# Substitutions in a nanobody against a Streptomyces repeat protein

The target is a tetratricopeptide repeat protein, or possibly one domain of it, from an unclassified Streptomyces.

Target sequence: TARNSLASSYRQAGRTREAITIEERVVADRERLLGGEHPHTLTARANLATSYWQAGRTEESIDLLEQVAADTERLLGGDHPSTLTARHNLATSYQQAGRTEESIDL

Its site is mostly helical, spanning residues such as Pro39, His40, Thr43 and Leu76, with His38, Asp79 and His80 in adjoining loops. The binder is a 118-residue nanobody, numbered sequentially along its chain.

Starting sequence: QVQLVESGGGLVQAGGSLRLSCAASRSIDNIDFMGWYRQAPGKQRELVADISDFGSTFYADSVKGRFTIARDNAKNTAYLQMNSLKPEDTAVYYCNALLFADGFEELWGQGTQVTVSS

Backbone model:
């Protein structure tokens, strides 16, 4: 948890590689301890996806955002405001990566 | 800017009860999950319980049947009722809030000490 806050600070300071190192460990630890479908694992993946995007690792970012959107829908339902936000973020990421067909399907 | 404030910790005898409260320092729209983690000396922080904005709950196996989480969405407050406490429950308890619509933000409290003596 303290490591997640440190990663956010690194990301905001532009130290994206350091943030990614911390965030990958947080994701792995939360997956092991809480399960892959747990809300806290979801937030860790979303944070890592942001850092991957900032580092130019767009395919890795989108892969995580797909997992986040699917899991948010499962946890909260398809009409929940947070599910709609997750879908919007994924659609925006597809569009910015030049994957417009996938953006439309969302 | 937004702080989570825990209360209700303290010293209690084994078999006793405590009720922890966690409130946001100001109004926040749509907290998707509120919950509690704990960390005993020399151990990793572990999830104790959480609850969604529509009332779905999760409990760690070590506390099932003894702890109950609830929340009051109008007050942005979560409560952890801890019954049948054991020395093994001794830890700093941290409140947590997840804000999925605001960039999957996590908010954490400063923690409150719970000490269960034999």
């Amino acid at each position: 948890t303290a490591r997640n806050s440190l990663a956010s600070s690194y990301r905001q300071a532009g130290r994206t590689r350091e943030a990614i190192t911390i965030e990958e460990r947080v994701v792995a630890d939360r997956e092991r301890l809480l399960g892959g479908e747990h809300p806290h694992t979801l937030t860790a993946r979303a944070n890592l996806a942001t850092s991957y995007w900032q580092a130019g690792r767009t395919e890795e970012s989108i892969d995580l955002l797909e997992q986040v959107a699917a899991d948010t829908e499962r946890l909260l339902g398809g009409d929940h405001p947070s599910t709609l936000t997750a879908r919007h973020n994924l659609a925006t990421s597809y569009q910015q990566a030049g994957r417009t067909e996938e953006s439309i399907d969302l | 800017q937004v702080q989570l404030v825990e209360s209700g910790g303290g010293l209690v005898q084994a078999g006793g009860s405590l009720r922890l409260s966690c409130a946001a320092s100001r109004s926040i729209d749509n907290i998707d999950f509120m919950g509690w983690y704990r960390q005993a000396p020399g151990k990793q922080r572990e999830l104790v319980a959480d609850i969604s904005d529509f009332g779905s709950t999760f409990y760690a196996d070590s506390v099932k049947g003894r702890f109950t989480i609830a929340r009051d969405n109008a007050k942005n407050t979560a409560y952890l009722q801890m019954n049948s406490l054991k020395p093994e429950d001794t830890a700093v308890y941290y409140c947590n809030a997840l804000l999925f619509a605001d960039g999957f933000e996590e908010l954490w409290g400063q923690g409150t000490q719970v000490t269960v003596s034999s």

Every structure and effect here comes from comparing computer predictions, not from measurement. Each round modifies the template, the best design so far.

## Round 1: D53S

Problem: What does serine do in place of the binder's CDR2 Asp53?

Solution: D53S is predicted to impair binding. Asp53 hydrogen-bonds to target His80, whereas the variant cannot be placed reliably. Shorter, uncharged serine may be a poorer partner for histidine.

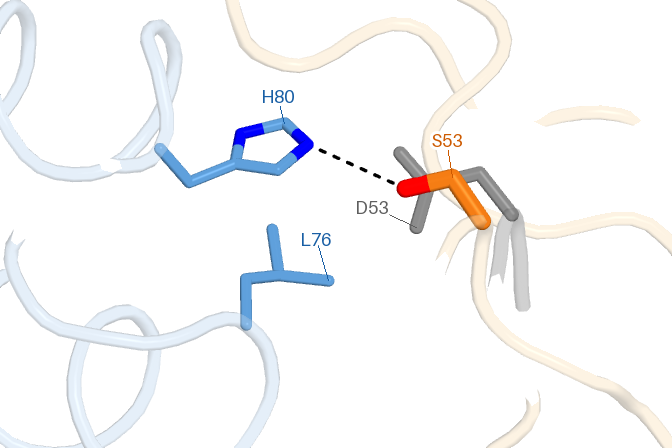
D53S near target Leu76 and His80, with the old side chain gray, the new one orange and target residues blue. Only one of the repeated predictions is pictured each time, with dashes for its possible hydrogen bonds; the discussion ignores those that don't recur across predictions.

## Round 2: F54R

Problem: How does arginine compare with phenylalanine at CDR2 position 54?

Solution: Predicted affinity increases, and F54R enters the template. Phe54 rests against target Leu76; Arg54 hydrogen-bonds to that residue's backbone and lies against target His80. A long hydrogen-bond donor seems to suit this helix end, although binder Leu98 and Phe100 lose contact with target Thr43.

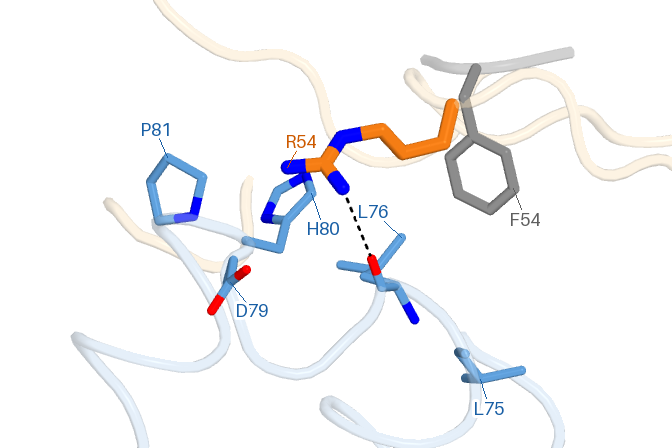
F54R beside target Leu76, Asp79 and His80.

## Round 3: F104Y

Problem: What follows from adding a hydroxyl to Phe104 in CDR3?

Solution: F104Y is predicted to boost binding and is kept. Both rings cover target Thr43, Ala46 and Val68. Elsewhere, binder Phe100 gains contact with target Ser82, while binder Tyr37 loses its hydrogen bond to target His40. These shifts do not clearly explain the gain.

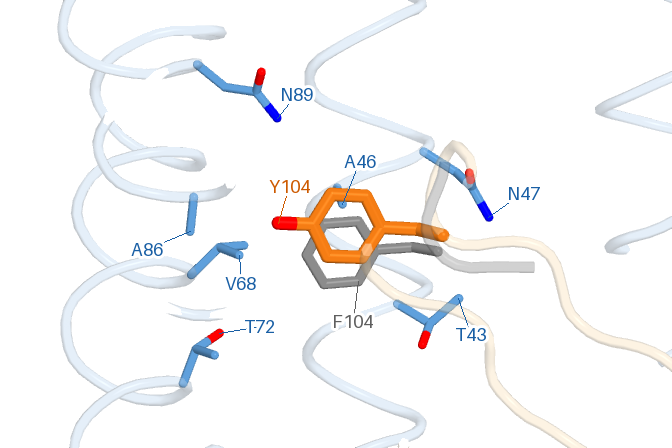
F104Y among target Thr43, Ala46, Val68 and Thr72.

## Round 4: D53N

Problem: What happens when CDR2 Asp53 becomes its neutral amide?

Solution: Predicted affinity decreases. Asn53 keeps the hydrogen bond to target His80 but no longer packs against it. As with serine, the missing negative charge may matter.

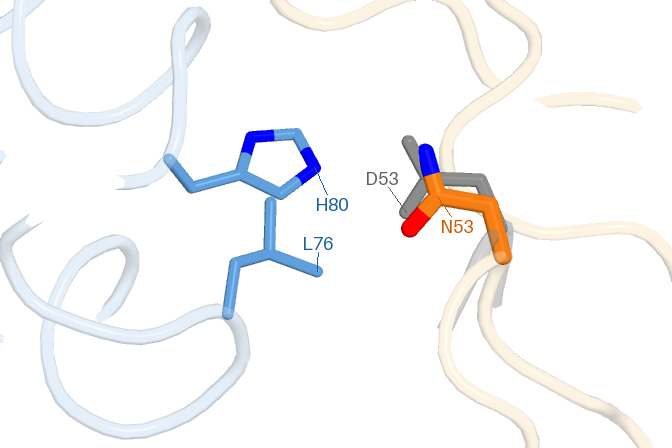
D53N with target Leu76 and His80.

## Round 5: S56K

Problem: How does lysine fare at CDR2 position 56?

Solution: The substitution is predicted to improve binding and joins the template. Ser56 has no lasting contact, but Lys56 reaches target Leu75, plausibly through its hydrocarbon stem. Binder Phe58 also settles against target His38.

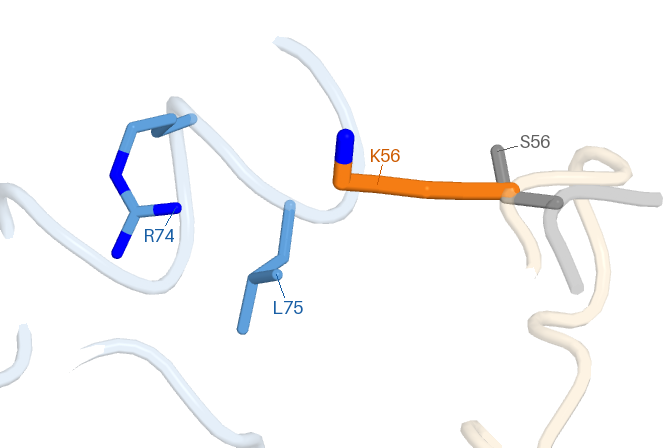
S56K near target Arg74 and Leu75.

## Round 6: Y104S

Problem: What if CDR3 Tyr104 becomes serine?

Solution: Predicted affinity decreases sharply. Tyrosine spans target Leu42, Thr43, Ala46 and Val68, while serine touches only Thr43. Binder Asp50 and Phe58 also let go of target His38. This largely nonpolar patch apparently needs the ring's broad surface.

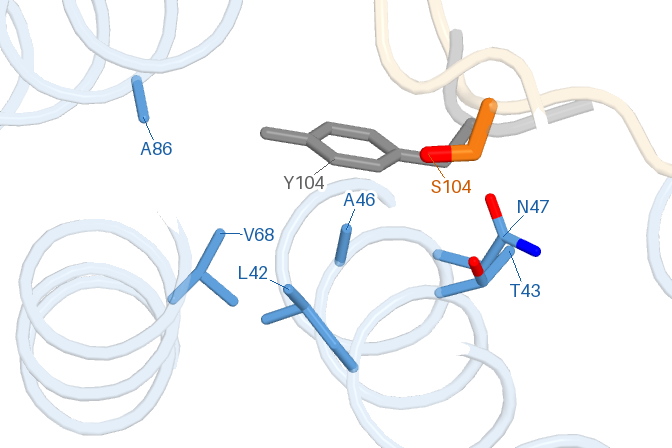
Y104S facing target Leu42, Thr43, Ala46 and Val68.

## Round 7: N30P+N96L

Problem: What comes of replacing an asparagine in CDR1 and another in CDR3?

Solution: Together they are predicted to boost binding, and both are carried forward. Pro30 meets target His80 and Pro81, where the binder's Asn30 had no stable contact. Leu96 trades a hydrogen bond to target His40 for packing against it, and binder Tyr104 gains a hydrogen bond to target Thr72. Added nonpolar contact may help, but neither substitution can be credited alone.

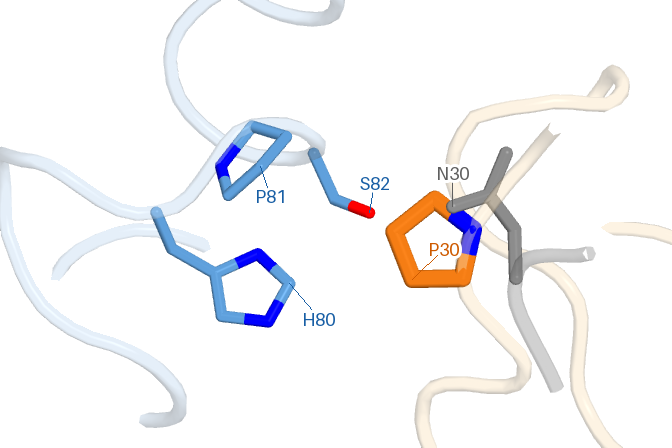
N30P beside target His80, Pro81 and Ser82.

## Round 8: L98Q

Problem: How does glutamine compare with leucine at CDR3 position 98?

Solution: L98Q is predicted to impair binding severely. Leu98 nestles against target Pro39, His40 and Thr43; with glutamine, no dependable arrangement emerges. Burying a polar amide here is probably costly.

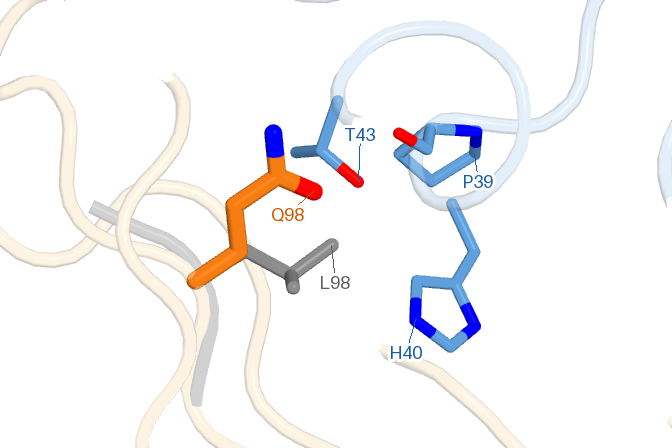
L98Q, overlaid on the earlier design's pose, with target Pro39, His40 and Thr43.

## Round 9: L96F+Y104I

Problem: What happens when CDR3 gains a ring at 96 and loses one at 104?

Solution: Predicted affinity decreases steeply. In the template, Leu96 touches target His40, and Tyr104 covers the target's Ala46 and Val68 patch. The variant's position is uncertain, so crowding at 96, lost coverage at 104, or both could be responsible.

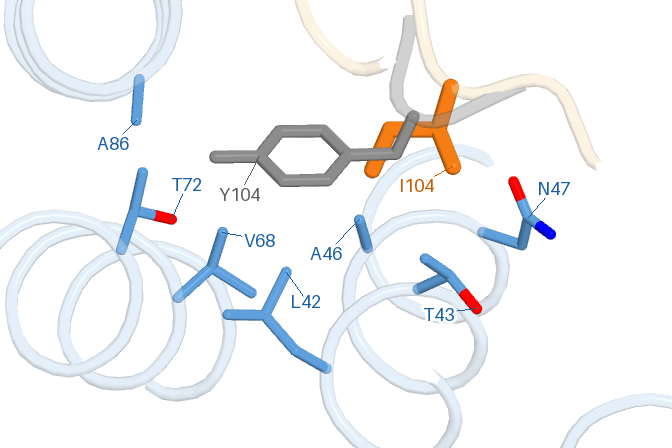
Y104I near target Thr43, Ala46, Val68 and Thr72.

## Round 10: D50T+F58Q

Problem: How do threonine at 50 and glutamine at 58 affect CDR2?

Solution: The pair is predicted to diminish binding greatly. Asp50 hydrogen-bonds to target His38, and Phe58 lies against target His38, Pro39 and Leu75. The variant has no trustworthy fit, perhaps because both partners of His38 change at once.

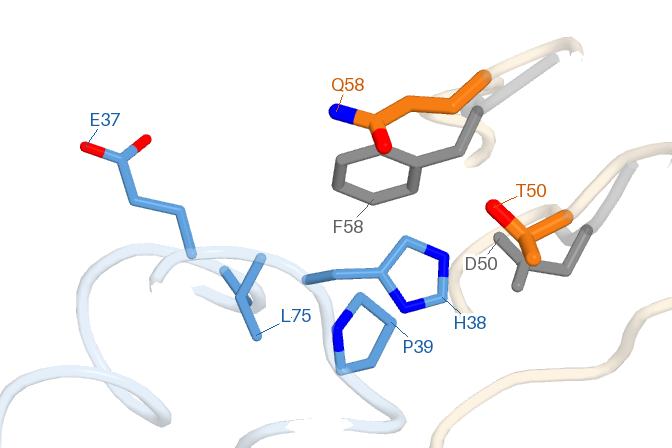
D50T+F58Q, overlaid on the earlier design's pose, near target His38, Pro39 and Leu75.

## Round 11: D53N

Problem: What does asparagine at CDR2 position 53 do in the current template?

Solution: It is predicted to impair binding markedly. Asn53 retains both hydrogen bonding and packing with target His80, though binder Pro30, Ala101 and Tyr104 shed contacts with target His80, Thr85 and Leu42, respectively. The local contacts leave the drop unexplained, which again suggests a role for charge.

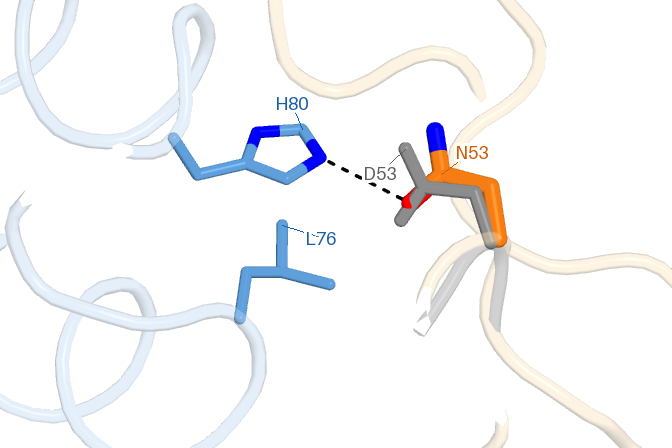
D53N alongside target Leu76 and His80.

## Round 12: K56P

Problem: What is the effect of proline at CDR2 position 56?

Solution: Predicted affinity decreases. Lys56 touches target Leu75, but Pro56 makes no persistent contact, and binder Phe58 leaves target His38 and Pro39. Proline's short reach and rigid backbone may unsettle the loop.

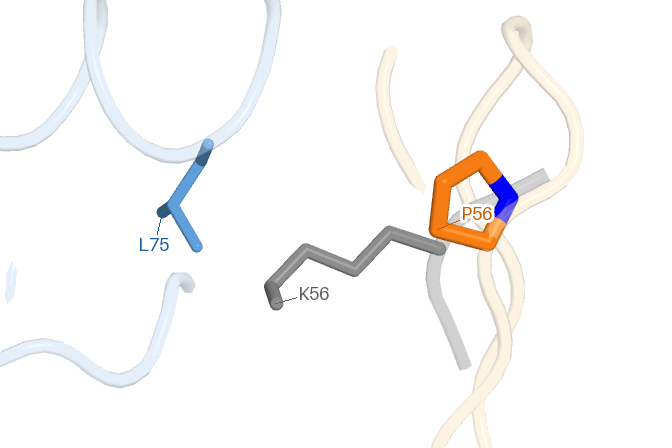
K56P near target Leu75.

## Round 13: D102S+E105A

Problem: What results from removing two acidic side chains from CDR3?

Solution: The pair is predicted to improve binding and passes into the template. Neither position has a consistent target contact before or after, though binder Phe100 now reaches target Thr72. The effect seems indirect, perhaps through loop shape or less repulsion from the acidic target, and cannot be assigned to either substitution.

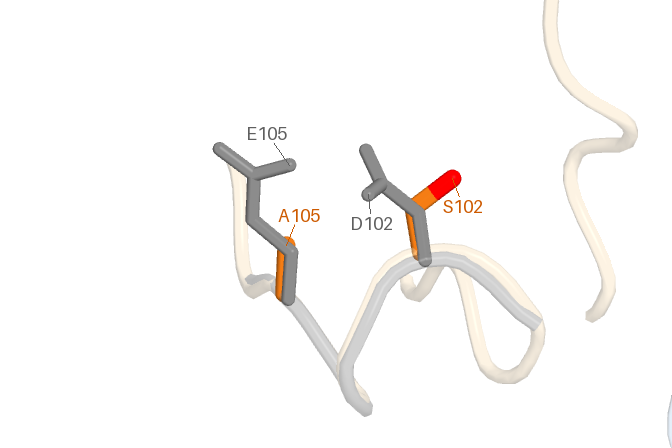
D102S+E105A, with no target residue close enough to draw.

## Round 14: F58L

Problem: How does leucine compare with the ring at CDR2 position 58?

Solution: Predicted affinity is essentially unchanged, so Phe58 stays. Phenylalanine contacts target His38, Pro39 and Leu75, whereas leucine only grazes His38. Binder Lys56 also loses target Leu75. These contacts appear dispensable, so Lys56's earlier benefit may have another source.

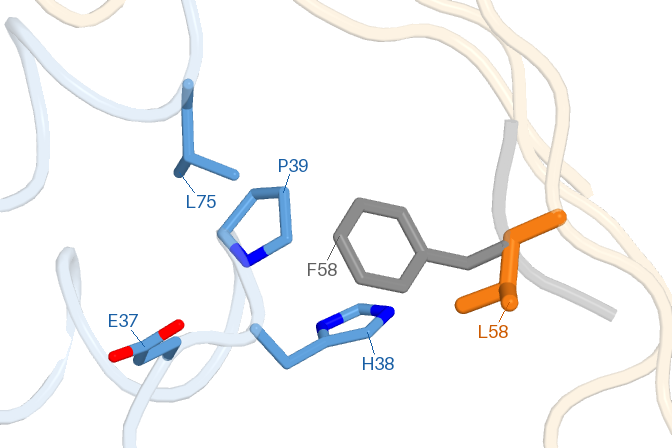
F58L beside target His38, Pro39 and Leu75.

## Round 15: D53L+E106Y

Problem: What if CDR2 Asp53 becomes leucine and CDR3 Glu106 becomes tyrosine?

Solution: A large decrease in affinity is predicted. Asp53 pairs with target His80, while Glu106 forms a salt bridge with target Arg30 and hydrogen bonds to target Asn4, His40 and Thr43. The variant cannot be positioned with confidence. Losing either carboxylate could be to blame.

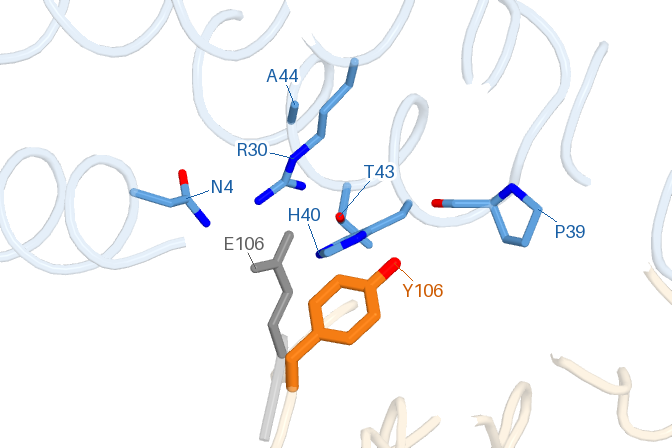
E106Y, overlaid on the earlier design's pose, among target Asn4, Arg30, His40 and Thr43.

## Round 16: L98S

Problem: How does serine fare at CDR3 position 98?

Solution: L98S is predicted to diminish binding. Leucine's packing on target Pro39, His40 and Thr43 dwindles to a faint touch on His40, and binder Phe100 loses target Pro39 and Thr72. Together with glutamine's result, this suggests a need for nonpolar bulk.

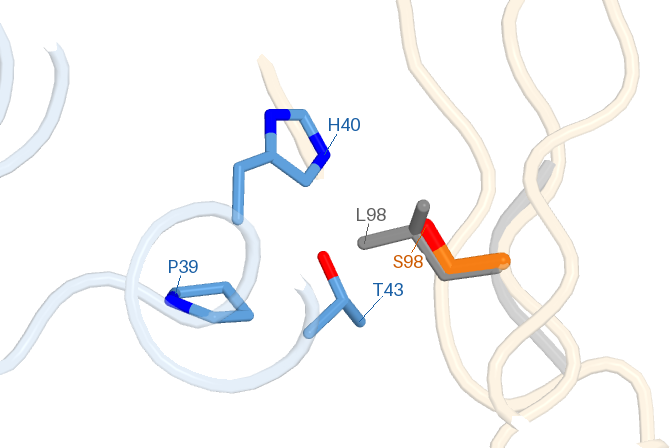
L98S facing target Pro39, His40 and Thr43.

## Round 17: A101P

Problem: What does proline do in place of Ala101 in CDR3?

Solution: Predicted affinity decreases substantially. Alanine touches target Ser82 and Thr85, but proline keeps only Ser82, and binder Tyr104 loses its hydrogen bond to target Thr72. Proline may force an unfavorable bend in the loop.

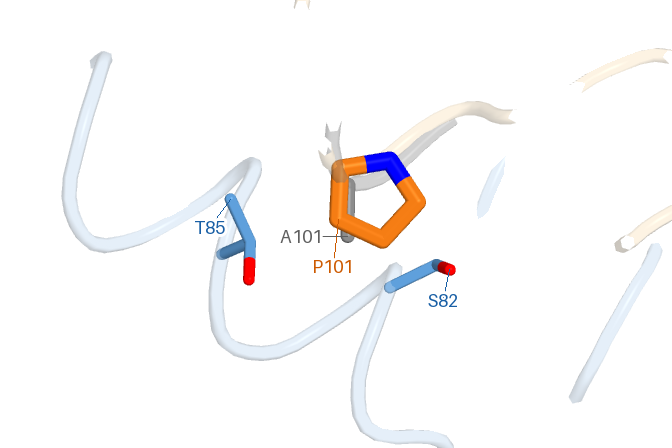
A101P next to target Ser82 and Thr85.

## Round 18: L96N+Y104L

Problem: What happens in CDR3 when Asn96 returns and Tyr104 becomes leucine?

Solution: The combination is predicted to impair binding strongly. Asn96 hydrogen-bonds to target His40 in place of leucine's packing. Leu104 keeps target Ala46 but loses Thr43, Val68 and Thr72, and binder Phe100 and Glu106 also weaken their hold on Thr43. The missing ring is a plausible cause, though it is not isolated.

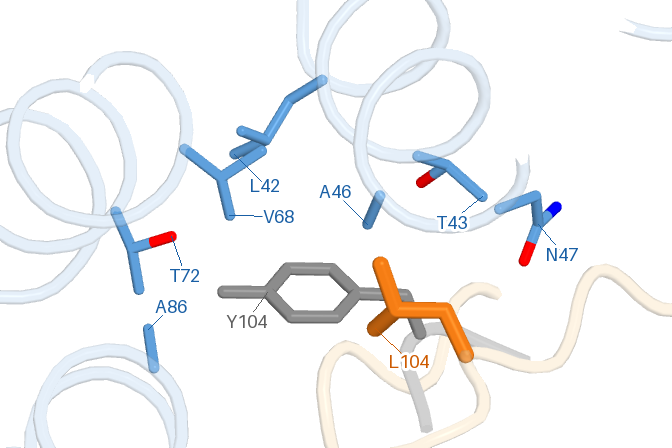
Y104L among target Thr43, Ala46, Val68 and Thr72.

## What this target wants from a binder

The best design is the template from round 13, carrying N30P+F54R+S56K+N96L+D102S+F104Y+E105A. Its interface is modelled with confidence, and its predicted binding is far better than the starting design's.

Final sequence: QVQLVESGGGLVQAGGSLRLSCAASRSIDPIDFMGWYRQAPGKQRELVADISDRGKTFYADSVKGRFTIARDNAKNTAYLQMNSLKPEDTAVYYCLALLFASGYAELWGQGTQVTVSS

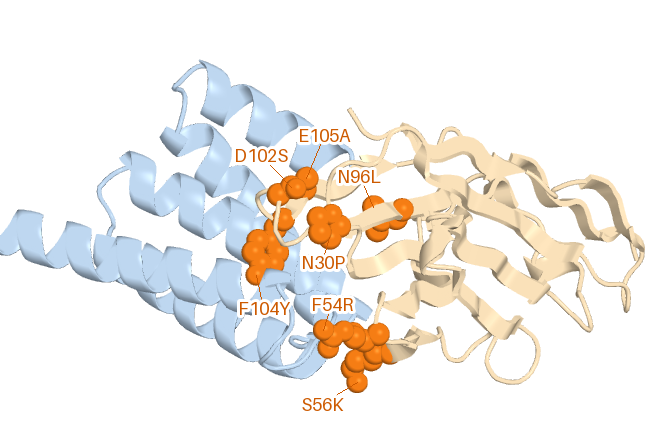
The final complex, with the target pale blue, the binder pale orange and side chains that differ from the start as orange spheres.

The predictions favor a nonpolar CDR3 surface over the target's helices: leucine at binder position 98, alanine at 101 and an aromatic ring, preferably tyrosine, at 104. In CDR2 they favor aspartate at 53 for target His80, lysine at 56, and arginine at 54, which finally also forms a salt bridge with target Asp79. Position 58 accepts phenylalanine or leucine.

Binder Pro30 with Leu96, and Ser102 with Ala105, are favored as pairs. Binder Asp50 and Glu106 supply polar contacts that look worth keeping, though neither is tested alone. Binder Asp32, Phe33, Tyr37, Leu47, Phe100 and Trp108 also carry the modelled interface but are never varied.

The predictions argue against neutralizing binder position 53, making 98 polar, removing the ring at 104, or placing proline at 56 or 101.